The target is PTS glucose transporter subunit IIB from an unclassified Mycoplasma.

Target sequence: MTKQMTKIIFLTIITLGFIWIKWNKEKKAKNTIYQSNKLPFKVEQLVSALGTKENIDNFEVKISRLVVTVKSNNKVDTEALKELKGVSGILLSSSKVSITLGEYANETLRQLEQQVK

Starting antibody Fv, with each chain numbered sequentially: VH: DVQLQESGPSLVKPSQTLSLTCSVTGDSVSDYRWSWIRKFPGNRLEYMGFVRPDGSAGYNPSLKSRISITRDTSKNQYYLDLNSVTTEDTATYYCANNNMGYWGQGTLVTVSA VL: DIVLTQSPATLSVTPGNSVSLSCRASQSVEYFLHWYQQKSHESPRLLIKYASMLYSGIPSRFSGSGSGTDFTLSINSVETEDFGMYFCQQSDSSPRTFGGGTKLEIK

Co-folded model of the target and the binder:
């Protein structure tokens, strides 16, 4: 992880901003489906599956994955995570849970910040 | 620490409903999935089902028409009801937390006329 | 349902020696495979979660390995308190299922 990554991210944001403007025009013209800012699951279900908010130390999104740092992986319910609509993969380590959410990753982060913070 | 304890009758007649209670201390039945498991004579274990934090349940398909798992959050208890029992339902019944790291002591239920 | 086949059914060992117990799944369960010990008149005791993660309070002579369909529980330098039944259990697909068990007994 280097400061060169910051420069790449900045240039990517500018490029994606231009692409985003073009996508919005195409969506309106074709009546395409916006990325929903609603989840196909209740965020409370996710928080419960992670062992309640007391088990959550930190969370971040890496592209299509929500990466959650937990106090105890013993309290994580991977079956409940897999039952959430929109979850396509789970990786559990001793301290982290990586949940593949695809198009729902950013909205999940936003709702988690409201629920846990 | 989490503690679980099963309670209920040890003898049930065929065609009746087997009803058990799991009392939980040290954790909340509203926070996680909570499970029922049984062990038959001969050391065969069967996962029966669970109750979710929202109160809904999931069941082993082999039991779906006969089983009900519910909870009472005010008593911090969850329950097993198994309808229309036969002698083949004779087993030791356990409650357990979600990752099954904490189990009750188990209660033997005999189904006999 | 996912069938878990444990072998051998019975394993005799002299204390101090090491053993390996096998669990094979009828289809991949990825790493969602767990190991339990059960002694007579006791509740099952969780030993290993997710194929290889040692559960809190379990002695380090226990270890787990494998993924997909083939899993192994290893006990280094078996102690007298280790004798009993060992079960594997999968949580990849509903319903959760258990293996038929391996009895570990003194030789």
């Amino acid at each position: 992880m280097t400061k060169q990554m910051t420069k790449i991210i900045f240039l990517t944001i500018i490029t994606l901003g231009f692409i985003w403007i073009k996508w919005n025009k195409e969506k309106k013209a074709k009546n395409t489906i916006y990325q929903s800012n609603k989840l196909p699951f209740k965020v409370e279900q996710l928080v419960s599956a992670l062992g309640t908010k007391e088990n959550i130390d930190n969370f971040e999104v890496k592209i299509s994955r929500l990466v959650v740092t937990v106090k105890s992986n013993n309290k994580v319910d991977t079956e409940a995570l897999k039952e959430l609509k929109g979850v396509s993969g789970i990786l559990l380590s001793s301290s982290k849970v990586s949940i593949t959410l695809g198009e729902y990753a950013n909205e999940t982060l936003r709702q988690l910040e409201q629920q846990v913070k | 620490d989490v503690q679980l304890q099963e309670s209920g009758p040890s003898l049930v007649k065929p065609s009746q409903t087997l009803s058990l209670t799991c009392s939980v201390t040290g954790d909340s039945v509203s926070d996680y999935r909570w499970s029922w498991i049984r062990k038959f004579p001969g050391n065969r274990l069967e996962y029966m089902g669970f109750v979710r934090p929202d109160g809904s349940a999931g069941y082993n398909p082999s039991l779906k028409s006969r089983i009900s798992i519910t909870r009472d959050t005010s008593k911090n208890q969850y329950y097993l009801d198994l309808n229309s029992v036969t002698t083949e339902d004779t087993a030791t019944y356990y409650c357990a937390n979600n990752n099954m790291g904490y189990w009750g002591q188990g209660t033997l239920v005999t189904v006999s006329a | 349902d996912i069938v878990l086949t444990q072998s051998p059914a019975t394993l005799s060992v002299t204390p101090g020696n090491s053993v390996s117990l096998s669990c094979r799944a009828s289809q991949s369960v990825e790493y969602f495979l767990h190991w339990y010990q059960q002694k007579s008149h006791e509740s099952p005791r969780l030993l290993i979660k997710y194929a290889s993660m040692l559960y809190s309070g379990i002695p380090s002579r226990f270890s787990g390995s494998g993924s997909g369909t083939d899993f192994t529980l290893s006990i280094n330098s078996v102690e007298t308190e280790d004798f009993g039944m060992y079960f594997c259990q999968q949580s990849d697909s509903s319903p959760r299922t258990f293996g038929g068990g391996t009895k570990l007994e003194i030789k």

All structures and effects on binding described here are computed, not measured.

## Step 1: VL position 96

VL arginine 96, which forms a salt bridge with target Glu79, is mutated to asparagine. The variant scores far below the starting design, which remains the baseline. No reliable pose emerges, but a short, neutral amide probably cannot replace the charge pairing.

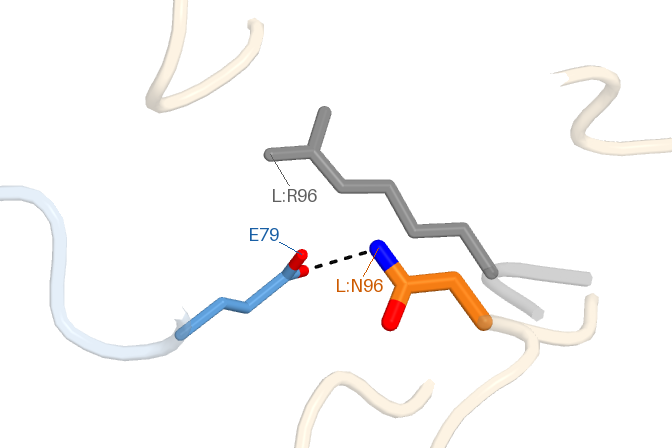
VL arginine 96 to asparagine near target Glu79, with the old side chain gray, the new one orange and target residues blue. Each close-up shows one of several predicted models, with close polar atoms joined by dashes; only those that persist from model to model count as bonds in the text.

## Step 2: VL position 32

VL phenylalanine 32 to aspartate replaces a ring resting against target Thr78 and Lys82. The calculation strongly disfavors the mutation and leaves the binding geometry uncertain. Aspartate could in principle pair with the lysine, but losing the ring's packing surface seems to matter more.

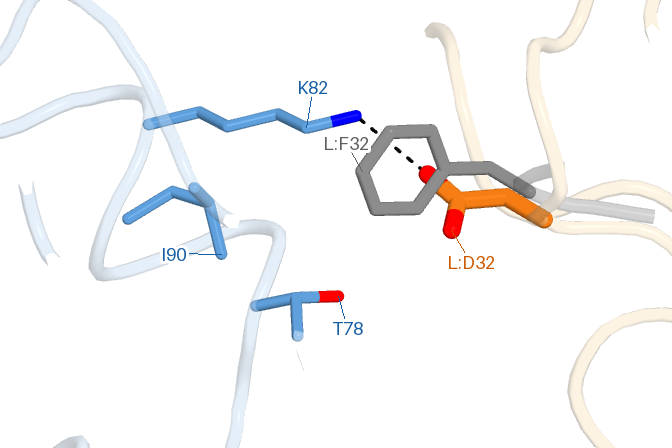
VL phenylalanine 32 to aspartate, with target Thr78, Lys82 and Ile90.

## Step 3: VH 31 and 32, VL 31 and 92

This step combines VH aspartate 31 to arginine, VH tyrosine 32 to asparagine, VL tyrosine 31 to phenylalanine and VL aspartate 92 to glutamate. Both original VH residues touch target Thr52, and VH Tyr32 hydrogen-bonds to the Gly51 backbone. VL Tyr31 bonds to the target backbone at Ile90 and Leu92, while VL Asp92 pairs with Lys82.

The combination ranks much lower and cannot be placed with confidence. Losing both tyrosine hydroxyls may contribute, though no single mutation can be blamed.

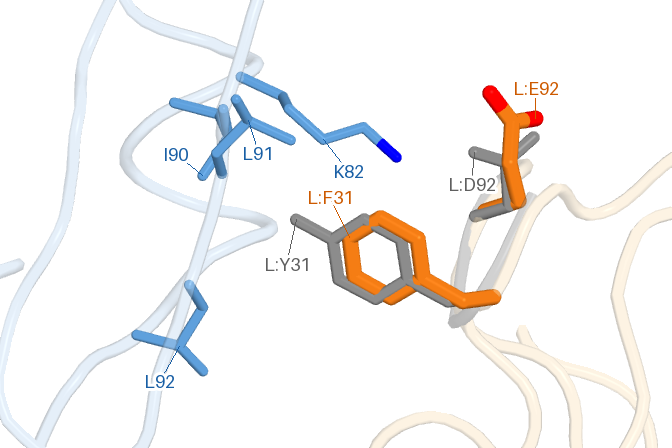
VL tyrosine 31 to phenylalanine and aspartate 92 to glutamate, overlaid on the baseline pose near target Lys82, Ile90, Leu91 and Leu92.

## Step 4: VL position 31

VL tyrosine 31 to leucine alters a residue that lies against target Leu91 and hydrogen-bonds to the backbone on either side. The variant scores below the baseline. Its contacts are uncertain, but a leucine side chain cannot hydrogen-bond to this strand, which may explain the drop.

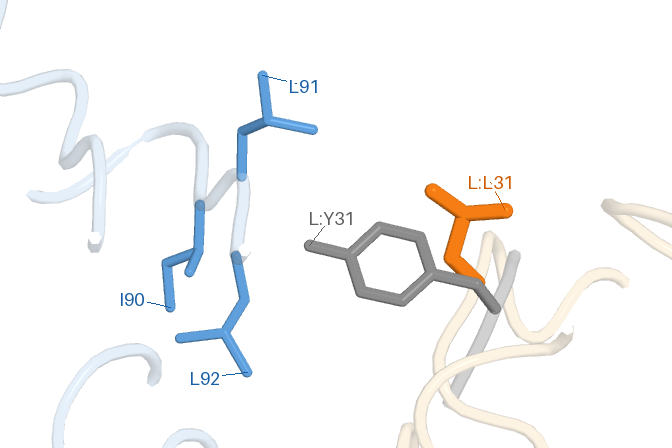
VL tyrosine 31 to leucine beside target Ile90, Leu91 and Leu92.

## Step 5: VH 33 and 98, VL 91 and 92

The mutations are VH arginine 33 to phenylalanine, VH asparagine 98 to tyrosine, VL serine 91 to lysine and VL aspartate 92 to tryptophan. In the baseline, VH Arg33 forms salt bridges with target Asp77 and Glu83, and VH Asn98 hydrogen-bonds to Asp77. The VL residues meet target Glu79 and Lys82, respectively.

Together they are predicted to be highly damaging, and no dependable structure results. Large rings plausibly suit this charged patch poorly, although their separate effects are unknown.

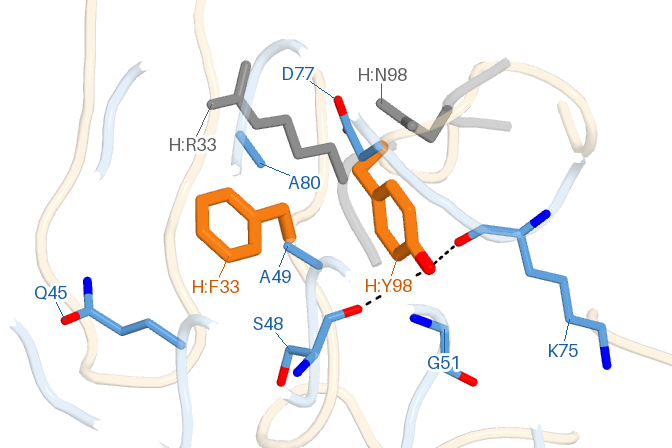
VH asparagine 98 to tyrosine and arginine 33 to phenylalanine, with target residues including Lys75, Asp77 and Ala80.

## Step 6: VH position 33

VH arginine 33 to asparagine changes just this partner of target Asp77 and Glu83. The design ranks far lower, with no settled pose. Asparagine likely lacks both the reach and the positive charge needed to engage these carboxylates.

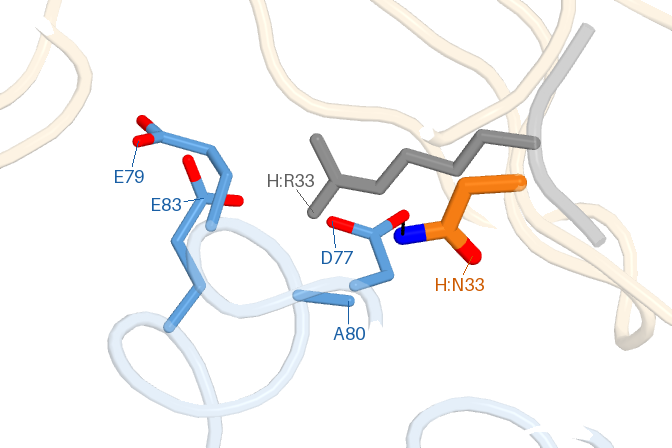
VH arginine 33 to asparagine, with target Asp77, Glu79, Ala80 and Glu83.

## Step 7: VL position 91

VL serine 91, which sits against target Glu79, becomes glutamate. This mutation is heavily disfavored by the calculation. The new contacts are unresolved, but repulsion between neighboring carboxylates is a reasonable explanation.

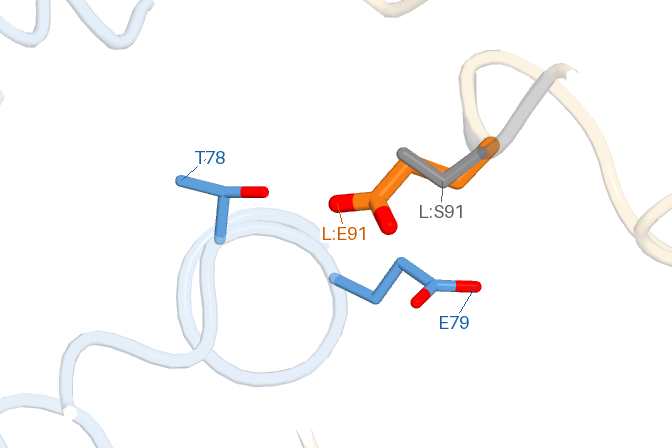
VL serine 91 to glutamate, overlaid on the baseline pose beside target Thr78 and Glu79.

## Step 8: VH position 50

VH phenylalanine 50 to glycine removes a ring that only grazes target Glu83. The mutation is predicted to be tolerated, scoring about level with the baseline, and is not kept.

Glycine makes no consistent target contact. VH Arg33 and Arg52 lose their salt bridges to target Glu83, while VH Asp27 gains one to Lys75 and VH Asn98 bonds to the Asn74 backbone. Such gains and losses may roughly cancel.

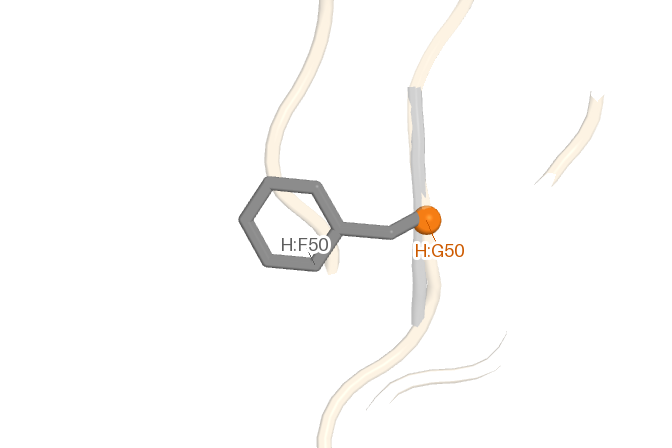
VH phenylalanine 50 to glycine, with the old binder overlaid on the new pose and no target residue close enough to draw.

## Step 9: VL position 92

VL aspartate 92 to asparagine neutralizes a residue that holds target Lys82 through a salt bridge and a backbone hydrogen bond. The variant ranks higher and becomes the baseline.

VL Asn92 keeps the backbone bond and hydrogen-bonds to Lys82 in place of the salt bridge. Elsewhere, VH Asp27 and Tyr32 engage target Lys75, while some contacts with Glu83 and Asn74 disappear. An amide may satisfy the lysine at a lower cost in shedding water.

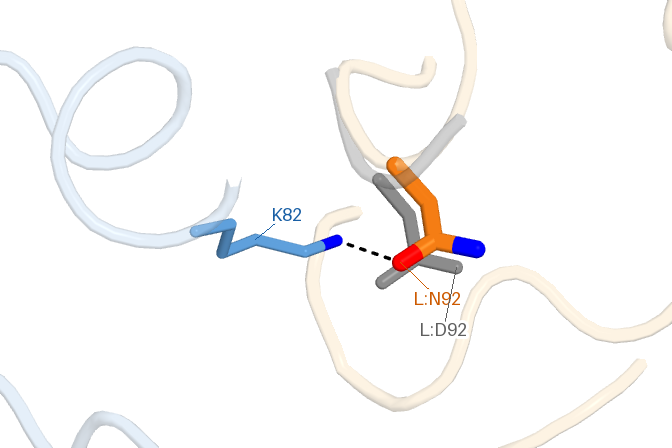
VL aspartate 92 to asparagine beside target Lys82.

## Step 10: VL position 49

VL lysine 49, a framework residue hydrogen-bonded to target Asn73 and Asn74, is mutated to arginine. The ranking is essentially unchanged, so lysine stays. Arginine preserves those bonds, reaches the Asn73 backbone and leans on Asn74, but the salt bridge from VH Asp27 to target Lys75 is lost, perhaps offsetting the additions.

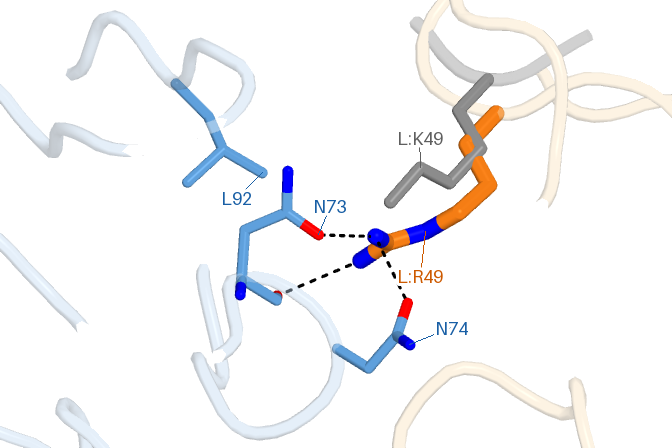
VL lysine 49 to arginine, with target Asn73, Asn74 and Leu92.

## Step 11: VH position 99

VH asparagine 99 to tyrosine replaces a side chain that touches and hydrogen-bonds to target Asn74. The calculation favors the mutation, and it joins the baseline.

Tyrosine lies against Asn74 without the hydrogen bond. VH Tyr32 and Arg33 gain packing with target Gly51 and Ala80, respectively, while VH salt bridges to Lys75 and Glu79 drop out. Better packing may help, but the contacts offer no clear explanation.

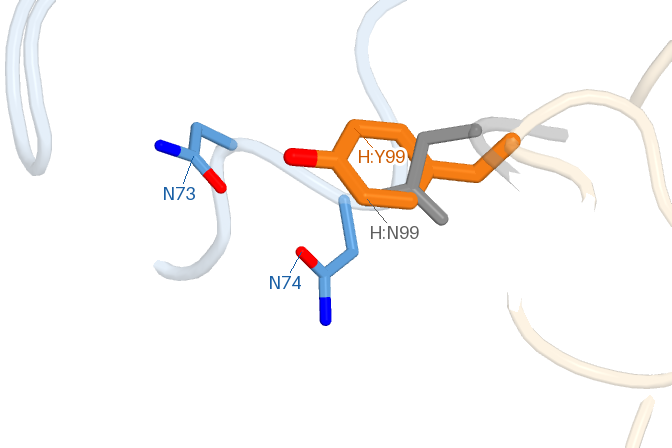
VH asparagine 99 to tyrosine near target Asn73 and Asn74.

## Step 12: VL position 96

VL arginine 96 to glutamate reverses the charge paired with target Glu79. The result scores far below the baseline and has no trustworthy pose. Together with the asparagine variant, this suggests that Glu79 needs a positive partner here.

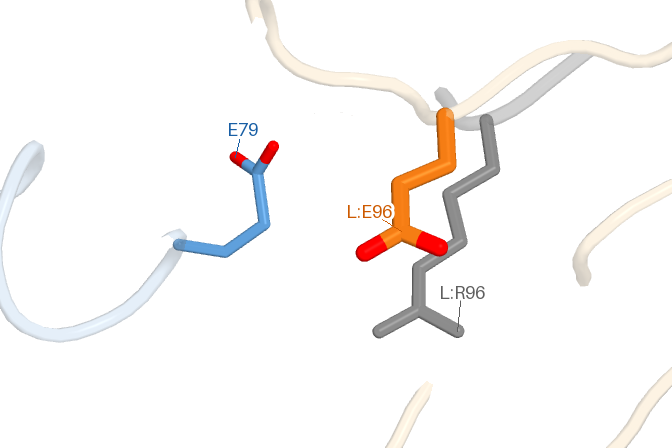
VL arginine 96 to glutamate beside target Glu79.

## Step 13: VL position 32

VL phenylalanine 32, now resting on target Thr78, becomes glutamate. The mutation is predicted to be severely damaging, and the complex is poorly defined. Both acids fare badly here, pointing to a need for nonpolar packing or an intolerance of negative charge.

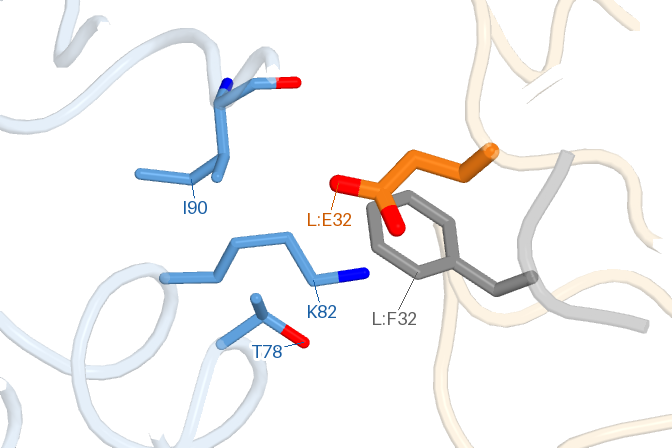
VL phenylalanine 32 to glutamate, with target Thr78, Lys82 and Ile90.

## Step 14: VL position 31

VL tyrosine 31 to glutamine changes the residue bonded to the target backbone at Ile90 and Leu92. The variant scores above the baseline and replaces it.

Glutamine retains the bond to Leu92. VL Phe32 gains packing against target Lys82 and Ile90, and VL Met53 against Leu92. Unlike leucine, glutamine can still hydrogen-bond to the strand, and being slimmer than tyrosine may let its neighbors settle closer.

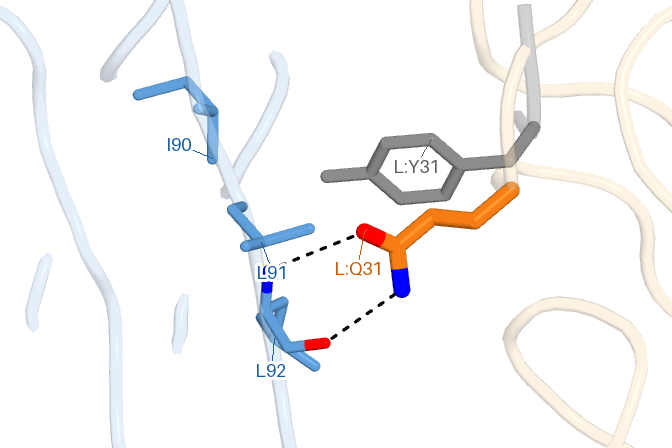
VL tyrosine 31 to glutamine beside target Ile90, Leu91 and Leu92.

## Step 15: VH 31 and 99, VL 55 and 91

VH aspartate 31 to lysine accompanies the reversion of VH tyrosine 99 to asparagine, plus VL tyrosine 55 to aspartate and VL serine 91 to isoleucine. The outgoing VH residues touch target Thr52 and Asn74, respectively. VL Tyr55 only brushes target Asn74, and VL Ser91 has marginal contact with Glu79 and Lys82.

The combination is predicted to be advantageous, and all four mutations are carried forward. VH Lys31 still touches Thr52, VH Asn99 regains its bond to Asn74, and both VL positions remain peripheral. VH Asn98 gains bonds to the target backbone at Asn74 and Val76, while VH Arg33 switches a salt bridge from Glu83 to Glu79. This rearranged polar network may underlie the gain, but no mutation can be credited alone.

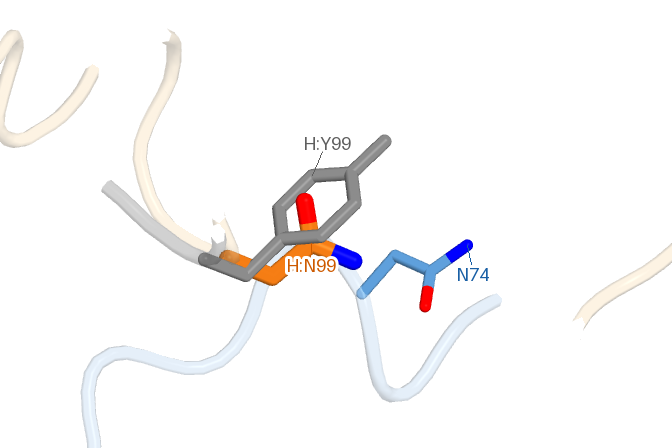
VH tyrosine 99 to asparagine beside target Asn74.

## Step 16: VH 33, 98 and 99, VL 92

This step makes VH arginine 33 to leucine, VH asparagine 98 to aspartate, VH asparagine 99 to glycine and VL asparagine 92 to leucine. The arginine pairs with target Asp77 and Glu79, and the asparagines supply hydrogen bonds to target Asn74, Val76 and Lys82.

The variant ranks much lower and is discarded. Its placement is uncertain, but removing polar partners and adding an acid near an acidic surface probably contribute, in unknown proportions.

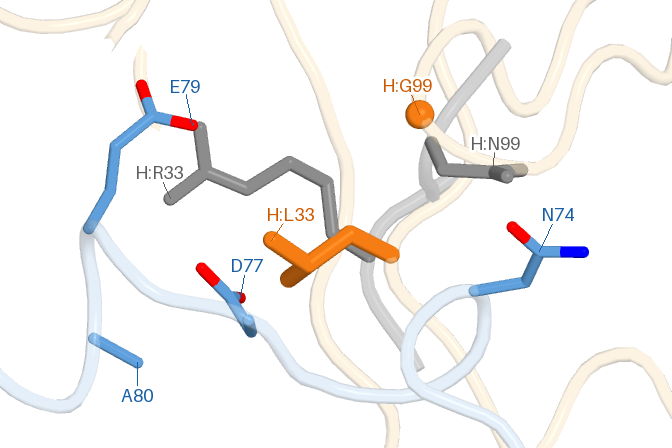
VH arginine 33 to leucine and asparagine 99 to glycine, overlaid on the baseline pose with target Asn74, Asp77, Glu79 and Ala80.

## What the predictions favor

The best design comes from step 15 and ranks far above the start, with a confidently modelled interface. Its new residues are VH Lys31 and VL Gln31, Asp55, Ile91 and Asn92.

Final sequence: VH: DVQLQESGPSLVKPSQTLSLTCSVTGDSVSKYRWSWIRKFPGNRLEYMGFVRPDGSAGYNPSLKSRISITRDTSKNQYYLDLNSVTTEDTATYYCANNNMGYWGQGTLVTVSA VL: DIVLTQSPATLSVTPGNSVSLSCRASQSVEQFLHWYQQKSHESPRLLIKYASMLDSGIPSRFSGSGSGTDFTLSINSVETEDFGMYFCQQINSSPRTFGGGTKLEIK

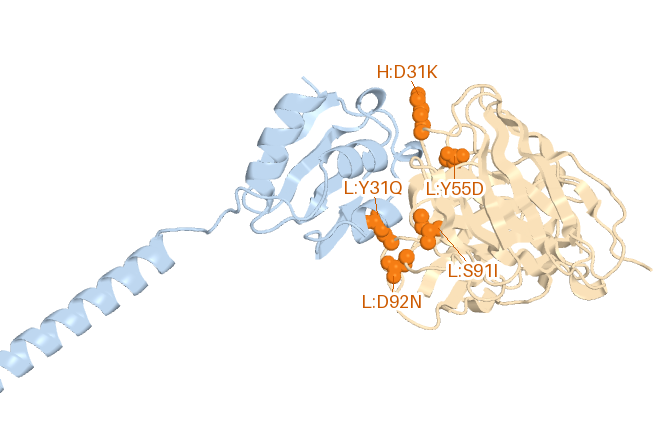
The final complex, with the target pale blue, the binder pale orange and side chains that differ from the start as orange spheres.

The predictions favor long, positive side chains facing the target's acidic patch: VH Arg33 at Asp77 and Glu79, and VL Arg96 at Glu79. Beside it, they favor the ring of VL Phe32 against target Thr78, Lys82 and Ile90, with VL Tyr50 and Met53 extending the modelled packing to Leu92.

Neutral amides suit the surrounding sites, with VL Gln31 bonding to the target's Leu92 backbone and VL Asn92 to Lys82. VH Asn98, VH Asn99 and VL Lys49 hold the region around target Asn74, although VH 99 also accepts tyrosine and VL 49 arginine.

The calculations argue against replacing VH Arg33 or VL Arg96, placing an acid at VL 32 or 91, or leaving the side chain at VL 31 unable to hydrogen-bond.